A helical surface that sets acidic side chains beside arginines and a small nonpolar patch poses a mixed chemical problem: a binder has to accommodate charges of both signs and make up for the water it displaces from them. The site here belongs to a Roadblock/LAMTOR2 domain-containing protein from Methanobacteriaceae, and the binder is an antibody Fv. All structures and binding effects described are predicted by computation, not measured.

Target sequence: MRPISEQICEVLEDMQERADIKESYVIRKDGLIFTSSNPHVKNQRIAAMSASLLEIGKKTLEDVGNDDLKRLLITGDKIQIIIMGFSSVALVCSMNSNTNTGMVFLRMKKAVEEIYDIMREAYGSDAI

Starting design: VH: QITLKESGPTLVKPTQTLTLTCTVSGFSLTDSGIHWIRQPPGKALEWLGVILTKGRARYNAAFMSRLTITKDNSKNQVVLTMNNMDPVDTATYYCARSQKGNDYFDYWGQGTLVTVSS VL: DIQMTQSPSSLSASVGDRVTITCKASQDIDIFLAWYQQKPGKAPKLLIYDASNRFTGVPDRFSGSGYGTDFTFTISSLQPEDIATYFCQQYSTLATTFGQGTKLEIK

Here is the predicted structure of the unmutated complex.
């Protein structure tokens, strides 16, 4: 059986091929990197910050409207970031500010399903 | 002007290996995936596989034991190798382009008929 | 693999008629569906991508709609040059699949 980090990295590469995404990461909700599309980039700060933002977003929607968080979109002049939590992990994608985020979101949803299936097969549904 | 061209018509005997070359012009293989699709006479199109922009190949599970797709970015060439050909593999073989970020095929080669018979 | 079931397999229509062809996916493919035209002895030509967007240079009599599993391709006013086989393609998964085609003839 191939390491699940390799299987997930291939999902990230396939997603990036099929969408206008610069870099992508799977992070744990405790802020540790699980897998990244570019292993040469040190991302522990990005992972910790993304996990914190996800938690703040969840709390904000819960307190303001008793609602569930679907995703975070962070838009700058040059860069956009989408963070999508699922189970015990989150998918983080960076892209140019002019990228069609609707199309990226659709591809991220599909990648999340594939990653979830990989993790469920490896660890069982109770562990994730 | 964007073009893709498969190698010329090929007659192949059963059990032999098919090698097809897709030569591209008007774009870079670092910006586009190149797919191989075949069409048996009178039948539906059948996706065989792709060589992605970063050089990783992906294959249809039904064929992956027999397929190899490689490329040379500097020569603008993508090569399909298919082992152990059988008469049922008789088809027109196409290469087609997907731009990075898209999965539909905006440009196709003219196709080359490969006949597998004794 | 996601199966694409295309209907009808063939049809005949008159110049000026409205023609409708459908594709049904075996599972949810969102909007990741394209339509192609293939004339005898030629490679497929892209007409519609992402379910409803016309590709560059495609006449506006060609249109597509749909979401999820049910997709429709329409020619609003059939022209003589539209004689061809029409295919759908799903690209929700990397292992892309095609409908079996609809042969369109002019009566």
């Amino acid at each position: 059986m191939r390491p699940i980090s390799e299987q997930i990295c291939e999902v990230l590469e396939d997603m990036q091929e099929r969408a206008d995404i610069k870099e992508s990461y799977v992070i744990r909700k405790d802020g540790l990197i699980f897998t990244s599309s570019n292993p040469h980039v040190k991302n522990q700060r990005i992972a910790a910050m993304s996990a914190s933002l996800l938690e703040i977003g969840k709390k904000t929607l819960e307190d303001v409207g008793n609602d569930d968080l679907k995703r975070l979109l962070i838009t700058g002049d040059k860069i956009q970031i989408i963070i999508m939590g699922f189970s015990s992990v989150a998918l983080v994608c960076s892209m140019n500010s002019n990228t069609n985020t609707g199309m990226v979101f659709l591809r991220m949803k599909k990648a999340v399903e594939e990653i979830y299936d990989i993790m469920r097969e490896a660890y069982g549904s109770d562990a994730i | 002007q964007i073009t893709l061209k498969e190698s010329g018509p090929t007659l192949v005997k059963p059990t032999q290996t098919l090698t097809l070359t897709c030569t591209v012009s008007g774009f870079s293989l670092t910006d586009s995936g190149i797919h191989w699709i075949r069409q048996p006479p009178g039948k539906a199109l059948e996706w065989l596989g792709v060589i992605l922009t970063k050089g990783r190949a992906r294959y249809n599970a039904a064929f992956m034991s027999r397929l190899t797709i490689t490329k040379d970015n500097s020569k603008n060439q993508v090569v399909l190798t298919m082992n152990n050909m059988d008469p049922v593999d008789t088809a027109t073989y196409y290469c087609a382009r997907s731009q990075k970020g898209n999965d539909y095929f905006d440009y196709w080669g003219q196709g080359t008929l490969v006949t597998v018979s004794s | 693999d996601i199966q694409m079931t295309q209907s009808p397999s063939s049809l005949s229509a008159s110049v000026g008629d409205r023609v409708t062809i459908t594709c049904k996916a075996s599972q949810d493919i969102d909007i990741f569906l394209a339509w192609y035209q293939q004339k005898p002895g030629k490679a497929p030509k892209l007409l519609i991508y992402d379910a409803s967007n016309r590709f560059t240079g495609v006449p506006d009599r060609f249109s597509g709609s749909g979401y999820g599993t049910d997709f429709t391709f329409t020619i609003s006013s059939l022209q003589p040059e539209d004689i061809a086989t029409y295919f759908c393609q799903q690209y929700s998964t990397l292992a892309t699949t095609f409908g079996q085609g609809t042969k369109l003839e002019i009566k």

Residues are numbered sequentially along each chain, and the binder's are labelled heavy or light. In the starting model, CDR-H2 faces target Glu10, Glu13, Asp14 and Glu17. CDR-H3 and CDR-L3 meet target Arg18 and Arg107, while CDR-L1 lies over target Met103 and Leu106. Each round makes one substitution in the current lead, initially the starting design, and is judged against it.

Round 1 makes heavy T53Y in CDR-H2, and predicted affinity decreases sharply. Threonine rests against target Glu17 and hydrogen-bonds to it through both backbone and side chain. The tyrosine variant has no reliable pose; its ring probably cannot fit where the short hydroxyl side chain sits.

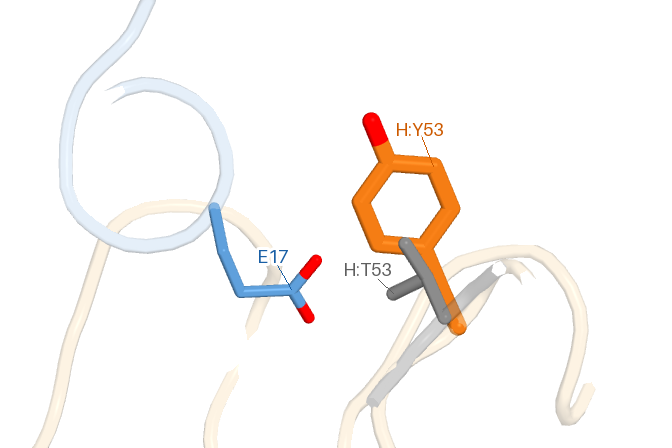
Heavy T53Y laid onto the earlier design's pose beside target Glu17, with the old side chain gray, the new one orange and target residues blue. Dashes in these pictures mark polar contacts in a single prediction; the discussion ignores those that don't recur across predictions.

In round 2, heavy D103E in CDR-H3 makes the modelled interaction weaker. Aspartate forms salt bridges with target Arg18 and Arg107, whereas the glutamate variant cannot be placed with confidence. Since the charge is unchanged, the extra methylene presumably spoils the geometry of the pairing.

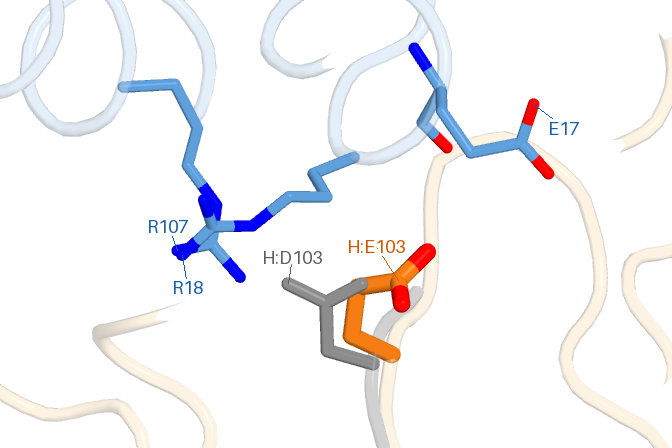
Heavy D103E with target Glu17, Arg18 and Arg107.

Round 3 tests heavy R56E in CDR-H2, with a negative predicted effect. Arginine pairs with target Glu13 and Asp14 and hydrogen-bonds to the backbone of target Glu10. The variant's pose is uncertain, but a carboxylate among these acids would be expected to turn attraction into repulsion.

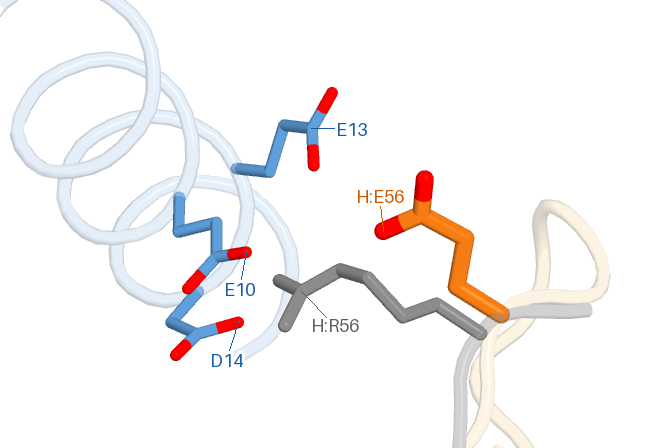
Heavy R56E with target Glu10, Glu13 and Asp14.

Round 4 brings light L94I to CDR-L3, and predicted affinity increases. Leucine only grazes target Asp14 and Arg18, while isoleucine settles against that aspartate. The side chains are isomers, so branching nearer the backbone seems to suit this surface. The substitution joins the current lead.

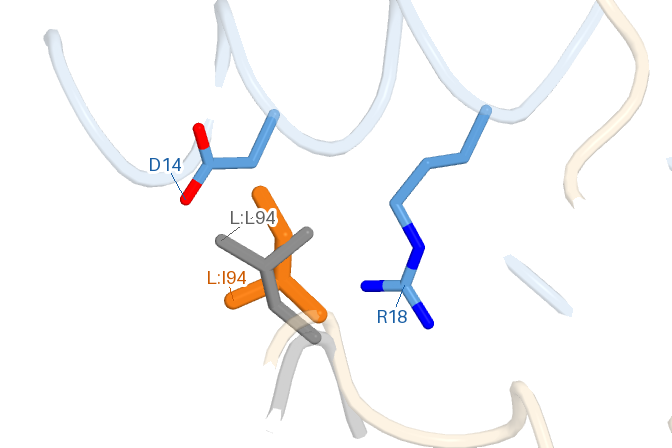
Light L94I with target Asp14 and Arg18.

With light Y91E in CDR-L3, round 5 gives a weaker modelled interaction. The tyrosine's backbone accepts hydrogen bonds from target Arg18 and Arg107, and no dependable pose emerges with glutamate. Although an acid might seem a natural partner for arginines, it may unsettle the loop that presents this backbone.

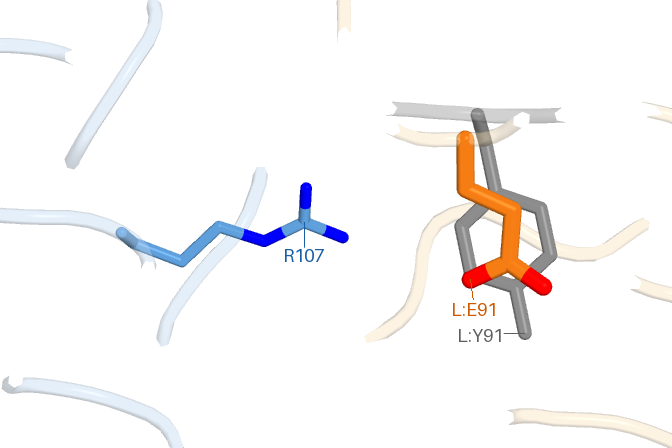
Light Y91E with target Arg107.

Round 6 introduces heavy K54R in CDR-H2, leaving predicted affinity about the same. Lysine has no persistent target contact. Arginine lies against target Glu13, hydrogen-bonds to its backbone and forms a salt bridge with target Glu17. The cost of ordering and desolvating a flexible side chain may cancel these gains, and lysine stays.

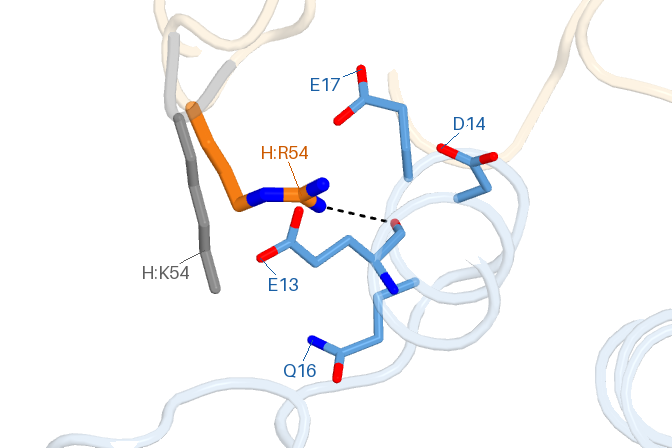
Heavy K54R with target Glu13, Asp14, Gln16 and Glu17.

For light T93D in CDR-L3, tested in round 7, the predicted effect is neutral. Threonine brushes target Arg18 and Lys110, and aspartate makes a salt bridge with the latter. An ion pair at the edge of an interface plausibly offers little over hydration. The substitution is not kept.

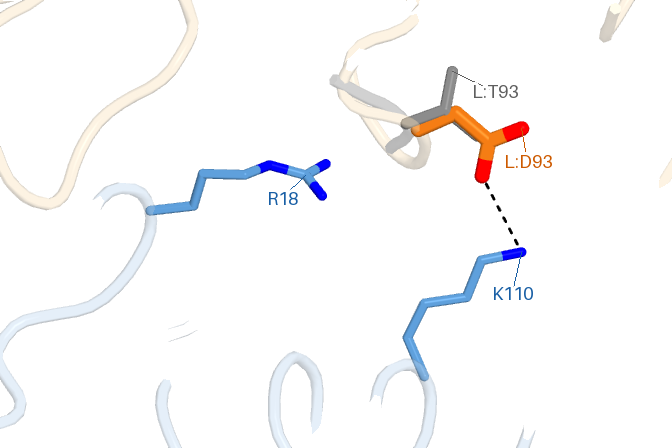
Light T93D with target Arg18 and Lys110.

Round 8 makes light R54L in CDR-L2, and the modelled interaction is essentially unchanged. Neither residue holds a contact with the target, which probably explains the result, and arginine remains. Light Ile94 gains contact with target Arg18 here, as in rounds 6 and 7, so that contact alone appears to count for little.

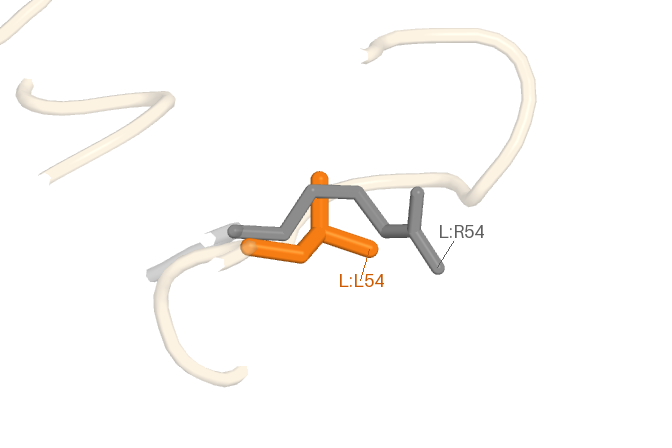
Light R54L, with no target residue close enough to be drawn.

Round 9 places heavy L52W in CDR-H2, and the modelled interaction gets much stronger. Leucine lies against target Glu17. Tryptophan keeps that contact, extends to target Arg18 and hydrogen-bonds to target Asp14, while light Ile94 again reaches the arginine. The indole likely suits this spot by offering both a broad face to long side chains and an NH to a carboxylate. The current lead now carries heavy L52W and light L94I.

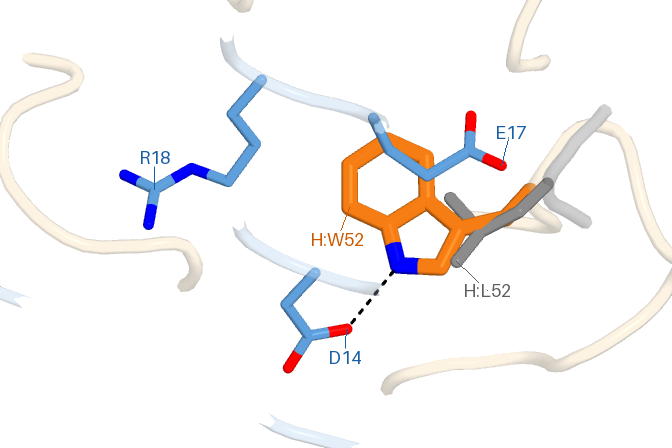
Heavy L52W with target Asp14, Glu17 and Arg18.

In round 10, light F32H in CDR-L1 has a strongly negative predicted effect. Phenylalanine sits against target Met103, Leu106 and Arg107, but the histidine variant finds no trustworthy pose. A smaller, more polar ring is probably a poor cover for this largely nonpolar patch.

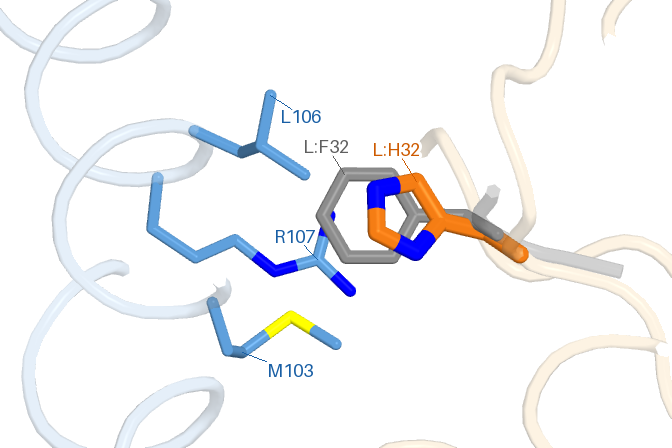
Light F32H with target Met103, Leu106 and Arg107.

Round 11 tries light D50M in CDR-L2, and predicted affinity holds roughly level. Both side chains touch target Met103, but in the variant light Ile31 loses its own contact with that residue. One nonpolar contact may simply be replacing another. Aspartate is retained.

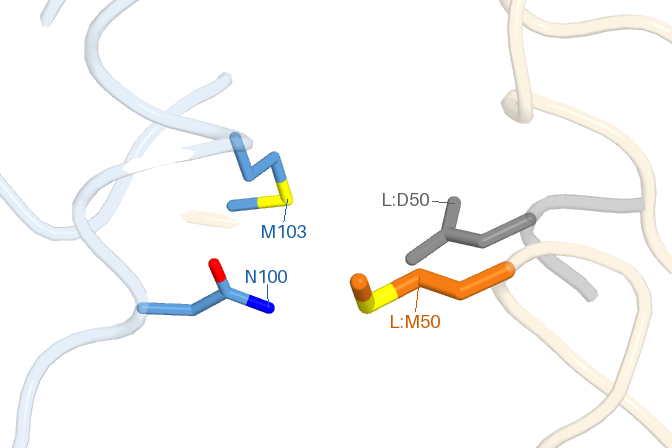
Light D50M with target Asn100 and Met103.

With light S92R in CDR-L3 in round 12, predicted affinity decreases. The backbone hydrogen bonds to target Arg18 and Arg107 persist, and the new side chain pairs with target Glu113, but it also comes close to target Lys110. Repulsion in this already basic region may outweigh the added salt bridge.

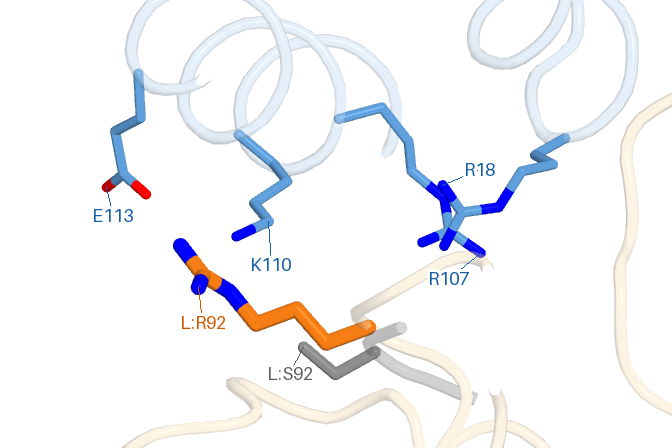
Light S92R with target Arg18, Arg107, Lys110 and Glu113.

Round 13 makes light I94P in CDR-L3, and the modelled interaction gets weaker. Isoleucine fits against target Asp14 and Arg18, whereas proline only skims target Arg18 and Arg107, and the binder shifts. Heavy Arg56 trades its salt bridge with target Asp14 for one with target Glu10, giving up its hydrogen bond to that residue's backbone. Light Asp30 leaves target Leu106. New contacts from heavy Lys54 and Arg58 apparently do not make up for the lost fit.

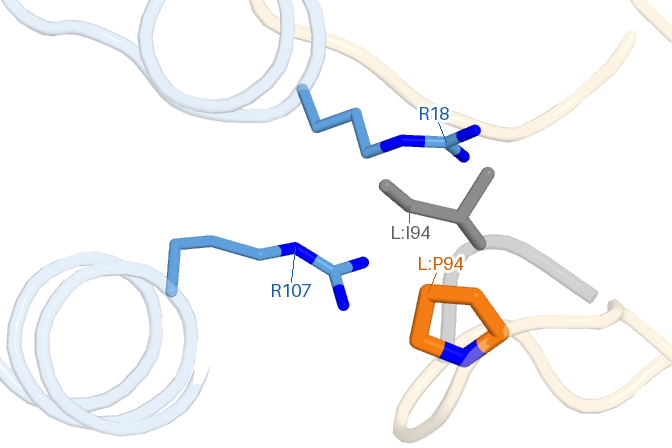
Light I94P with target Arg18 and Arg107, the old binder laid onto the new pose.

Round 14 introduces light I31P in CDR-L1, and the predicted effect is positive. Proline lies against target Met103 and Leu106 just as isoleucine does, so the contacts do not explain the gain. One possibility is that its ring holds the loop in a suitable shape. The substitution enters the current lead.

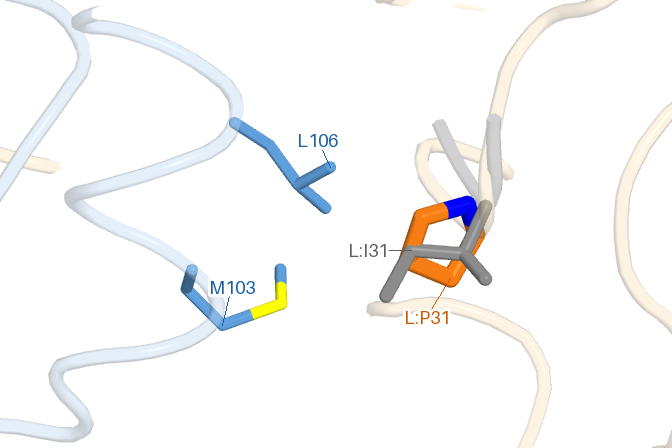
Light I31P with target Met103 and Leu106.

In round 15, light Y91L in CDR-L3 leaves predicted affinity much as it is. Leucine preserves the backbone hydrogen bonds to target Arg18 and Arg107. Elsewhere, heavy Gly101 gains a backbone hydrogen bond with target Asp20, heavy Arg56 moves a salt bridge from target Asp14 to Glu10 and loses its hydrogen bond there, and heavy Asp103 sits less closely against target Arg18. Taken with round 5, this suggests that a bulky, uncharged side chain suffices, aromatic or not. Tyrosine stays.

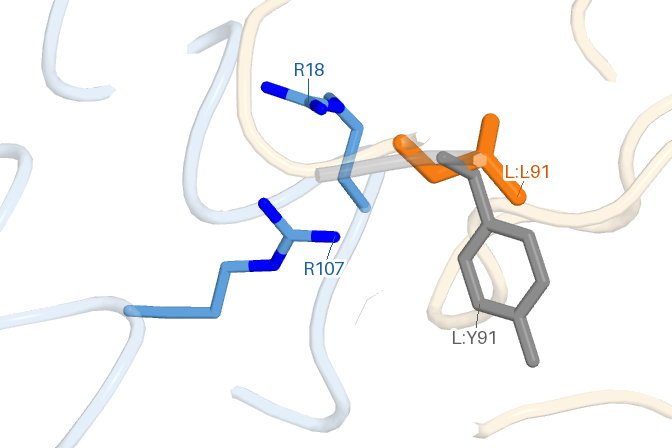
Light Y91L with target Arg18 and Arg107.

The best design overall is that of round 14, combining heavy L52W with light L94I and I31P. Its predicted affinity is far higher than that of the starting design, and its interface is modelled with confidence.

Final design: VH: QITLKESGPTLVKPTQTLTLTCTVSGFSLTDSGIHWIRQPPGKALEWLGVIWTKGRARYNAAFMSRLTITKDNSKNQVVLTMNNMDPVDTATYYCARSQKGNDYFDYWGQGTLVTVSS VL: DIQMTQSPSSLSASVGDRVTITCKASQDIDPFLAWYQQKPGKAPKLLIYDASNRFTGVPDRFSGSGYGTDFTFTISSLQPEDIATYFCQQYSTIATTFGQGTKLEIK

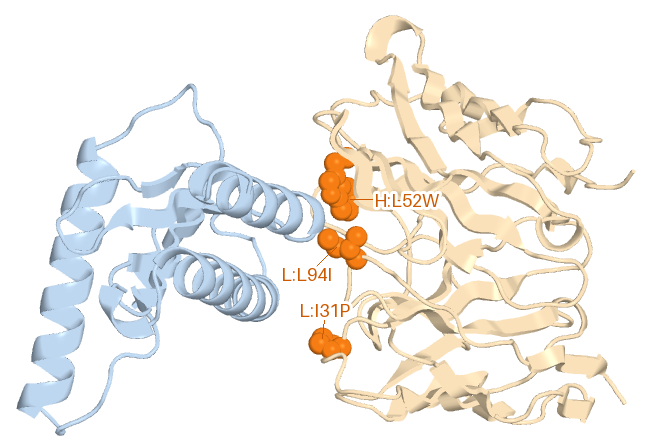
The whole final complex, with the target pale blue, the binder pale orange and the side chains that differ from the start as orange spheres.

Along the target's acidic helix, the predictions favor the broad indole of heavy Trp52, the small hydroxyl side chain of heavy Thr53 and the positive charge of heavy Arg56. Heavy Arg58 and the backbone of heavy Gly101 also engage this region, though neither is varied. Target Arg18 and Arg107 are well served by the short carboxylate of heavy Asp103 and the backbones of light Tyr91 and Ser92, with leucine tolerated in place of the tyrosine and the branched light Ile94 packed alongside. Over target Met103 and Leu106, the preference is for the nonpolar rings of light Pro31 and Phe32.

The predictions disfavor a large ring at heavy 53, an acid at heavy 56 or light 91, a longer acid at heavy 103, a polar ring at light 32, arginine at light 92 and proline at light 94. Added salt bridges from heavy 54 or light 93 bring no clear predicted benefit. On this highly charged site, the modelled gains come from uncharged side chains of suitable shape that leave the central polar contacts intact.